# A minibinder on the loops of L3MBTL histone methyl-lysine binding protein 1b

The surface this binder covers on its target, L3MBTL histone methyl-lysine binding protein 1b, is made mostly of loops. A proline-rich stretch runs beside aromatic and charged side chains, and the 68-residue binder meets them chiefly with its second and third helices.

Target sequence: TLTRPTSTPWAGARRRTTNYSHPKTVTPMGFRVGMKLEAVDKKNPALVCVATITDVVDSRFLVHFDTWDDSYDYWCDSSSPYIHPVGWCQEHGRPLTPPQNYSEGKKFSWEKYLEENGAQAAPARAFKQRPTHGFQPGMRLEAVDRRNPTLVCVATIANCDDHRIKVHFDGWSPEYNYWLDADCPDIHPVGWCEKTGHPLQLPVSEYTP

Starting binder sequence: MRARDKLKEILLEIFKDEPRLQRLVYGLADAYGDDDDDEAIEKIGDFFQDWEIKPYLTAEEMRELINQ

Co-folded model of the target and the binder:
């Protein structure tokens, strides 16, 4: 069962421009309820899944993962790095996680799935392009230790995937690596600690737990 | 039974309490369905390593499990 915020606009609203140069009273071209897309599962970011837009409010829309309960749903807008047009996984060599009710043993087909569901793909042009972040594997940075958030540690980028980077804490086991957005406020360039006066935790051989 | 199909069954059992990861196994099978078995196993292992999916199996370890 979908749990939605109220979707009913207040009864007195007319198209007036609100105080803005461009009210979003206009539904963004391209994103409508019922359209399907590929979306990252924020709780399991390795997964890019078959998803549906199930609500639209102003310029934001609700992403629902087909055949799953609403606990995985999230609101986003067209610039979200977690959403992709139909075909993105195939184009980028990422596995697409099919819906639970899709036939076991059959290769998932978007064309067939859209036809069977009477659905349209969200058009590729509706997805806003994002600037690249410039990170590469092997680059160093200074990163907050999420297990001890007062600590900022020497870290290295272990991998990149679209707008996400995998952070490795130098001298620690790879099991402590984690994925985060490239614009996450918990990462800093080399030299940040020195510049700001924040203590920098050194690699494990000099690191005192 | 093909090696990739044995691997699929093994991974589904490993993830018996992880329904999202069980569906990922189907996605991996779909994505690499046109590869020969050895190449598919390599790509699945690479995916596990890239995303550090527990229990952290390499392709070599996956082959060992298939041959048990």
């Amino acid at each position: 069962t979908l749990t939605r915020p109220t979707s009913t606009p207040w009864a007195g609203a007319r198209r007036r421009t609100t105080n803005y140069s461009h009210p979003k009273t206009v539904t963004p071209m391209g994103f409508r309820v019922g359209m399907k897309l590929e979306a990252v599962d924020k709780k399991n970011p390795a997964l890019v899944c078959v998803a549906t837009i199930t609500d639209v409010v102003d310029s934001r829309f609700l992403v629902h993962f087909d055949t799953w309960d609403d606990s995985y749903d999230y609101w986003c807008d067209s610039s979200s790095p977690y959403i992709h047009p139909v075909g993105w996984c195939q184009e980028h060599g990422r596995p697409l996680t099919p819906p639970q009710n899709y036939s076991e043993g059959k290769k998932f087909s978007w064309e067939k799935y859209l036809e069977e569901n009477g659905a349209q793909a969200a058009p590729a042009r509706a997805f806003k392009q994002r600037p690249t972040h410039g990170f590469q594997p092997g680059m160093r940075l200074e990163a907050v230790d999420r297990r001890n958030p007062t600590l900022v540690c020497v870290a290295t980028i272990a991998n990149c995937d679209d707008h996400r980077i995998k952070v490795h804490f130098d001298g620690w086991s790879p099991e402590y690596n984690y994925w985060l957005d490239a614009d996450c406020p918990d990462i800093h360039p080399v030299g940040w600690c020195e510049k700001t006066g924040h203590p920098l935790q050194l690699p494990v051989s000099e690191y005192t737990p | 039974m093909r090696a990739r199909d044995k691997l699929k069954e093994i991974l589904l059992e490993i993830f018996k309490d992880e329904p999202r990861l069980q569906r990922l196994v189907y996605g991996l099978a779909d994505a690499y369905g046109d590869d020969d078995d050895d190449e598919a196993i390599e790509k699945i292992g690479d995916f596990f390593q890239d995303w550090e999916i527990k229990p952290y199996l390499t392709a070599e370890e996956m082959r060992e499990l298939i041959n048990q």

All structures and binding effects described here are predicted by computation, and none has been measured. Each mutant is built from, and compared with, the best binder so far, called the reference.

## Helix 2 against the proline-rich loop

The first mutant is G27W, at a binder glycine that only grazes the target's P95, L96, T97 and P98. With G27W, the binder is predicted to hold the target far less firmly. No reliable bound arrangement emerges. Glycine probably lets the helix lie close to the loop, leaving no room for an indole ring.

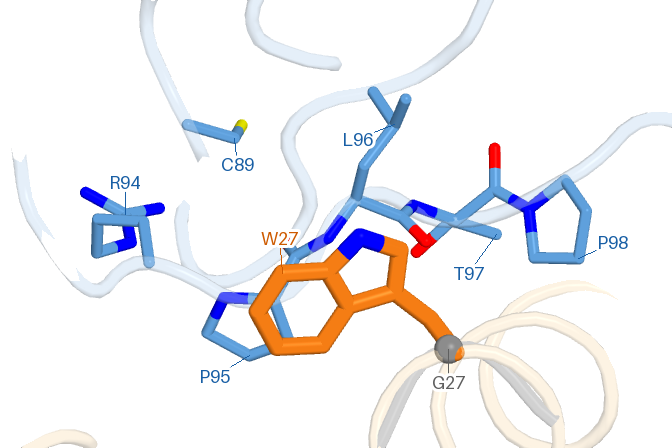
G27W laid onto the reference pose near target residues R94 to P98, with the old side chain gray, the new one orange and the target blue. In every panel, a dashed line is a polar contact in that particular model; the text follows the consensus of the predictions, so the two can differ.

G27N+L28V changes the same glycine and the neighboring leucine, which rests on the target's P95. This mutant is a far weaker predicted binder than the reference. Its placement is uncertain, and either crowding at 27 or a shorter side chain at 28 could be responsible.

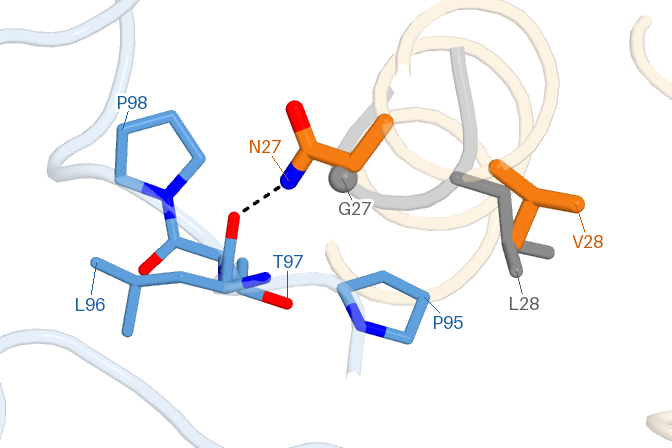
G27N+L28V with target residues P95, L96, T97 and P98.

G27D+D30F pairs the glycine with the binder's D30, which touches the target's K107 and hydrogen-bonds to the backbone of F108. The computed affinity comes out far behind the reference, with no dependable docking. Aspartate may put a charge in a tight spot, and phenylalanine cannot make the hydrogen bond, but their effects cannot be separated.

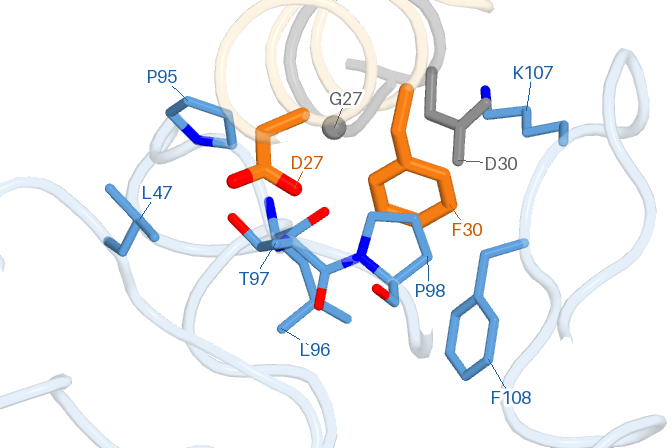
G27D+D30F laid onto the reference pose, with target residues including P95, P98, K107 and F108.

## The aromatic patches and the edge of the site

R20F replaces an arginine that forms a salt bridge with the target's D41 and lies against W68 and Y72. Introduced into this binder, it is a large predicted setback. The phenylalanine touches only the target's N44. Arginine probably suits this spot because it can both pair with an acid and lie flat against aromatic rings.

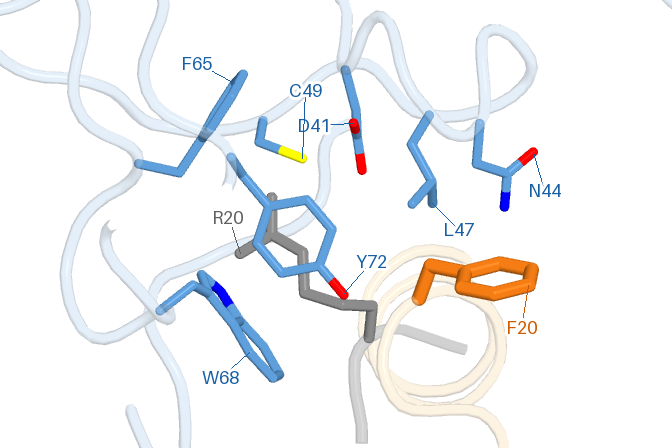
R20F with target residues including D41, N44, W68 and Y72.

W51H alters a helix 3 tryptophan that contacts the target's P45, A46, R94, D161 and W179. The mutant is predicted to bind more weakly than the reference. Histidine keeps only A46, which suggests that its smaller ring cannot span the patch.

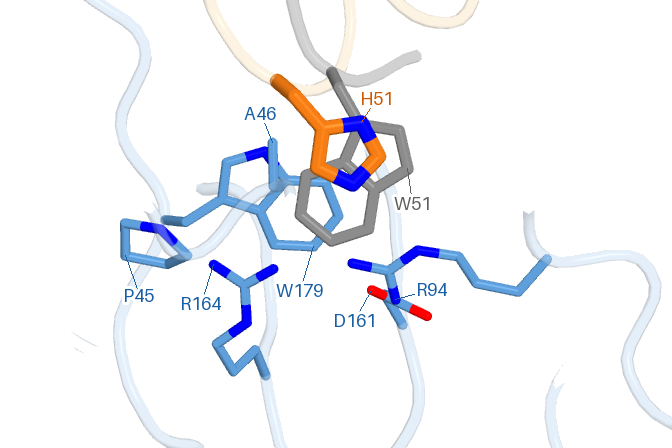
W51H with target residues including P45, A46, R94, D161 and W179.

D30E lengthens by one carbon the binder aspartate that meets the target's K107 and F108. It is expected to be very detrimental to binding. Glutamate still touches K107 but loses the hydrogen bond to F108, while the binder's R23 gains contact with target T97 and P98, and its W51 with target R164. The charge is unchanged, so side-chain length may be what matters.

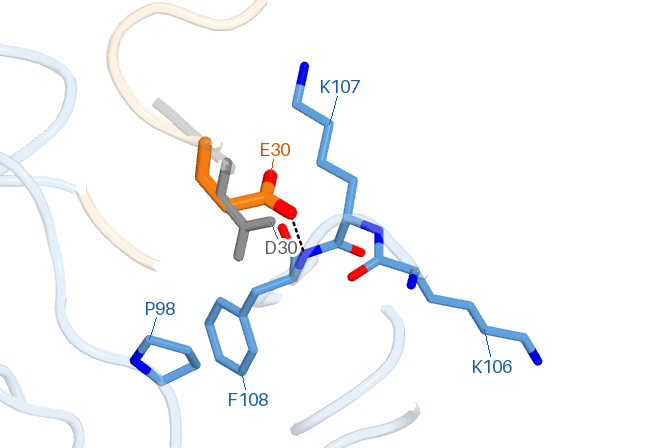
D30E with target residues P98, K106, K107 and F108.

D30Q puts a longer, neutral amide in place of that same aspartate beside target K107 and F108. With it, the modelled binder holds the target far less firmly. It finds no convincing position, consistent again with the short aspartate fitting this spot better.

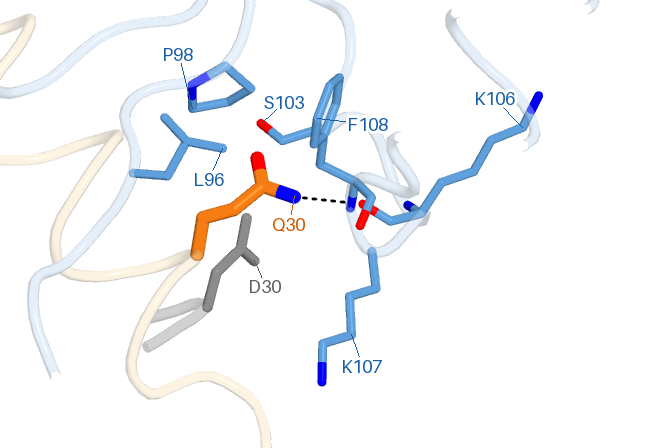
D30Q with target residues including P98, K107 and F108.

R20H+R23N replaces both the arginine paired with target D41 and the binder's R23, which touches target W68 and Q100 and hydrogen-bonds to the backbone of P98 and P99. The mutant is predicted to be a much weaker binder than the reference. Its contacts cannot be read reliably. Both new side chains may be too short, though losing R20 alone could be enough.

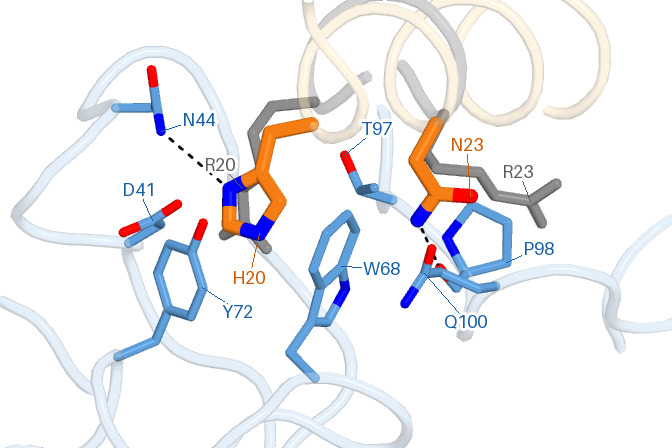
R20H+R23N with target residues including D41, W68, Y72, P98 and Q100.

## Around the target's P95 and P98

A31L enlarges a binder alanine whose only partner is the target's P95. Its predicted affinity comes out ahead of the reference. Leucine reaches G93 and R94 as well as P95, and the binder's L24 now touches P95 too, although the salt bridge from binder E52 to target K166 disappears. The likely gain is more nonpolar surface buried against the loop. A31L is carried forward as the new reference.

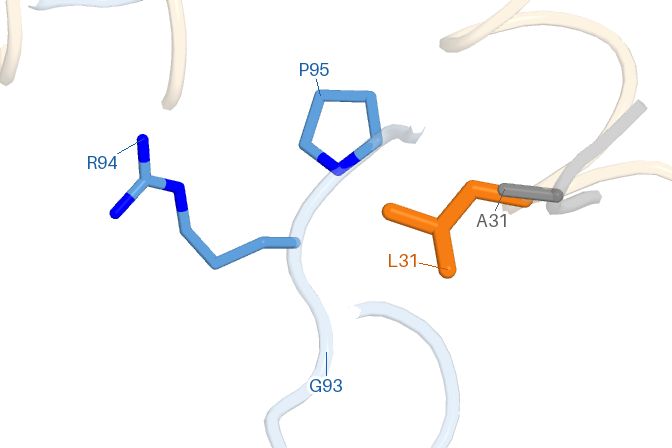
A31L with target residues G93, R94 and P95.

Y26Q replaces a tyrosine that, in this reference, lies against the target's P98 and E104 and hydrogen-bonds to E104. The change is about neutral for predicted binding. Glutamine keeps only P98, and the salt bridge from binder E52 to target K166 returns. The E104 contact seems dispensable or compensated, and the reference keeps its tyrosine.

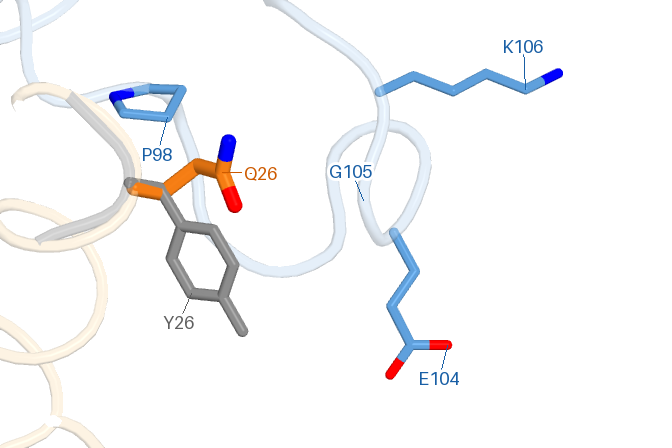
Y26Q with target residues P98, E104, G105 and K106.

G27Y+F47Y changes the glycine skimming target P95, L96 and P98, together with the binder's F47, which sits on target A46 and P95. This mutant is expected to bind far more weakly than the reference. No trustworthy complex emerges. Crowding at 27 would fit the earlier glycine mutants, leaving the effect of F47Y unknown.

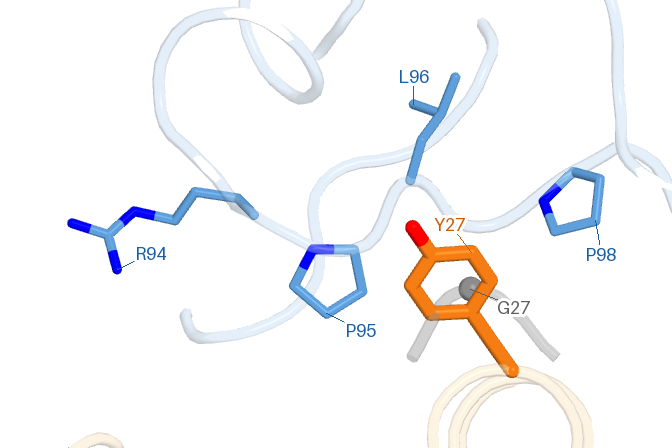
The G27Y replacement with target residues R94, P95, L96 and P98.

L28E puts an acid in place of the binder leucine resting on target P95. It is predicted to be strongly detrimental to binding. The binder no longer settles into a clear position, probably because a proline ring offers nothing to repay stripping water from a carboxylate.

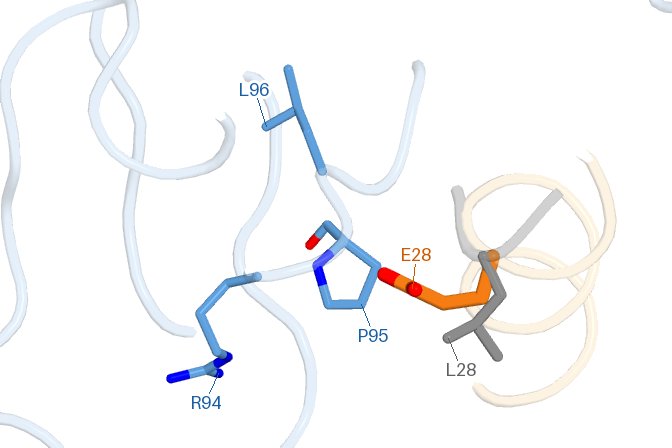
L28E laid onto the reference pose, with target residues R94, P95 and L96.

L31M exchanges the binder leucine covering target G93, R94 and P95 for methionine. With it, the binder is expected to hold the target about as firmly. Methionine touches the same residues, so nonpolar bulk seems to count for more than exact shape. The reference retains leucine.

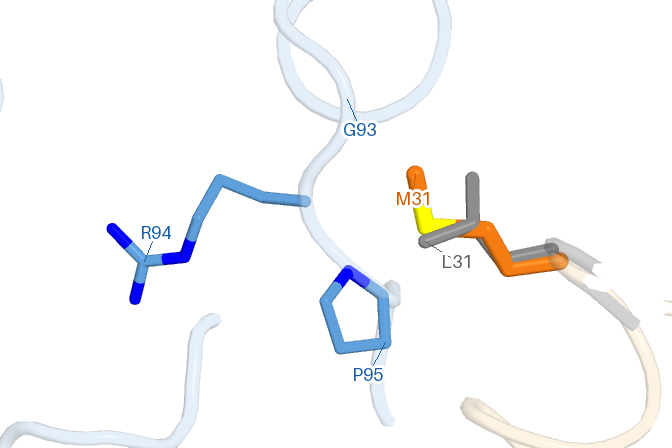
L31M with target residues G93, R94 and P95.

L24P replaces a helix 2 leucine that bridges the target's L47 and P95. The mutant is a far weaker predicted binder than the reference, and its placement is unreliable. Proline probably loses leucine's fit and, lacking a backbone NH, may also distort the helix.

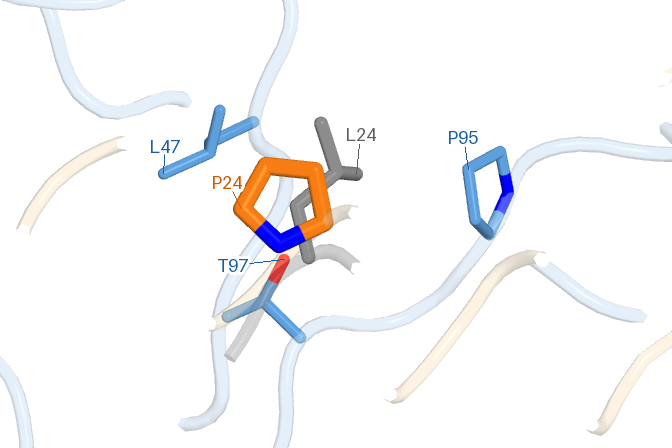
L24P laid onto the reference pose, with target residues L47, P95 and T97.

## Along helix 2, from the target's W68 to P95

R20A+L28N changes the arginine that meets target D41, W68 and Y72 and the leucine on target P95. The computed affinity comes out far behind the reference, without a credible bound arrangement. Alanine cannot form the salt bridge and asparagine is a polar partner for proline, so either could contribute.

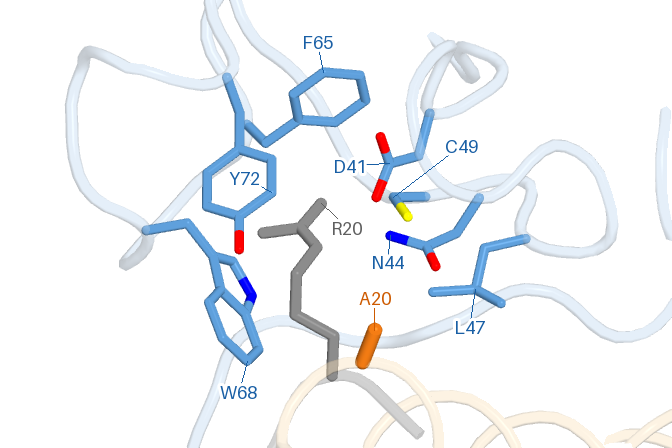
The R20A replacement with target residues including D41, W68 and Y72.

K8R+R23Q combines a helix 1 lysine that has no steady target contact with the binder's R23, which now touches target W68, T97 and Q100 and hydrogen-bonds to the backbone of P99. Introduced together, they are a predicted improvement for binding. R8 also makes no steady contact. Q23 keeps W68 and Q100 and hydrogen-bonds to the backbone of both P98 and P99, a job well suited to an amide.

Elsewhere, binder Y26 leaves target P98 and binder D30 loses its hydrogen bond to target F108, so that bond alone may not explain the earlier D30 results. Q23 is the more plausible source of the gain, but neither replacement is tested alone. Both are carried into the new reference.

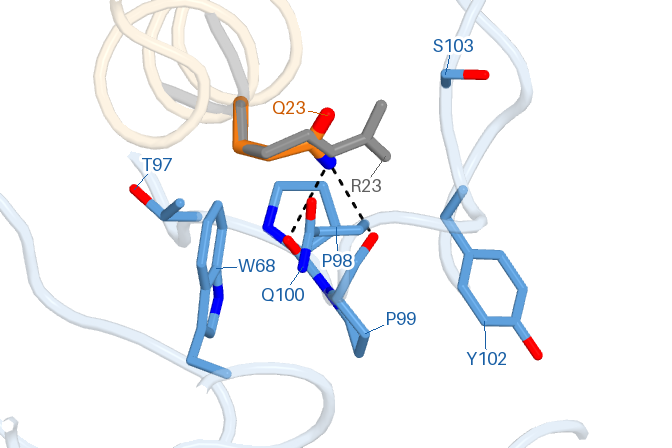
The R23Q replacement with target residues including W68, P98, P99 and Q100.

L28V+Q49H changes the leucine on target P95 and a helix 3 glutamine that only brushes target K166. The mutant is predicted to show weaker binding than the reference. Both new residues keep the same partners, so the contacts do not explain the decline. Valine's shorter reach or poorer helix propensity may contribute, but Q49H cannot be excluded.

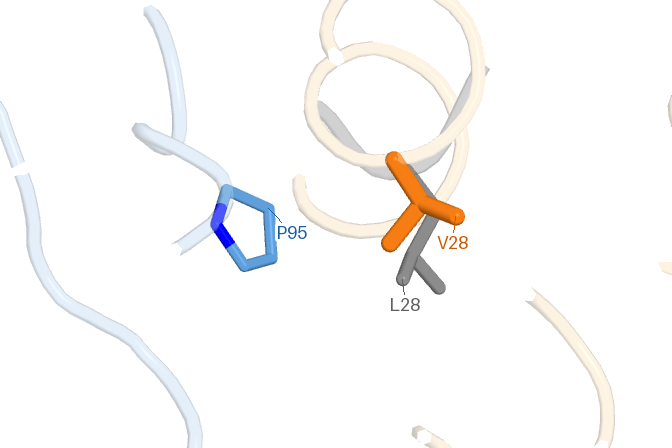
The L28V replacement with target residue P95.

L24W places tryptophan where the binder's leucine spans target L47 and P95. It is expected to be highly detrimental relative to the reference. Tryptophan touches the same residues, so no lost partner accounts for the result. As with proline, its shape may simply fit this space less well than leucine's.

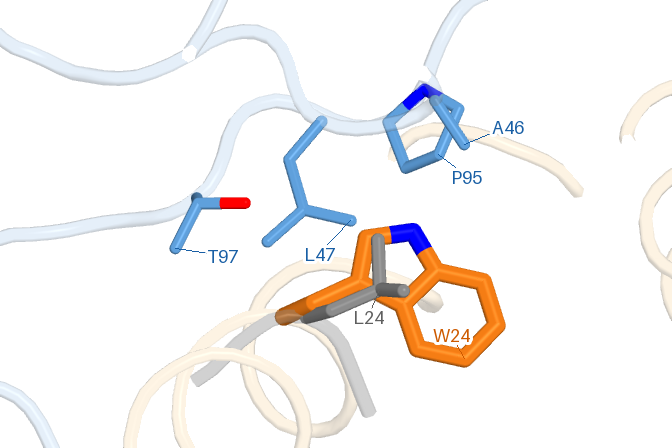
L24W with target residues A46, L47, P95 and T97.

## What this target wants from a binder

The best design carries K8R+R23Q+A31L and is predicted to bind far better than the starting binder, with a confidently modelled interface.

Final binder sequence: MRARDKLREILLEIFKDEPRLQQLVYGLADLYGDDDDDEAIEKIGDFFQDWEIKPYLTAEEMRELINQ

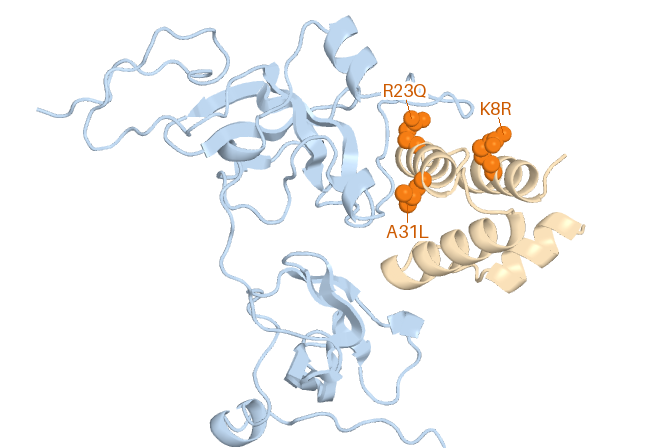
The whole final complex, with the target pale blue, the binder pale orange and the side chains that differ from the start as orange spheres.

The predictions favor a nonpolar cover over the target's P95, supplied by the binder's L24, L28, L31 and F47. Position 31 does well with leucine or methionine, while 24 and 28 do best with leucine among the residues tried. Glycine is favored at 27, where the helix passes close to the loop, although only tryptophan is tested there alone.

On either side, the predictions favor the binder's R20 against target D41, W68 and Y72, and the broad ring of its W51 against target P45, A46, R94 and W179. Position 23 appears to suit a side chain that can donate hydrogen bonds to the target backbone at P98 and P99, with glutamine favored in the company of K8R. Position 26 accepts tyrosine or glutamine. Aspartate is preferred at 30, even though it is not among the final design's contacts.

The changes that the predictions argue against are bulk at 27, an acid at 28, proline or tryptophan at 24, a longer side chain at 30, a smaller ring at 51 and loss of the arginine at 20.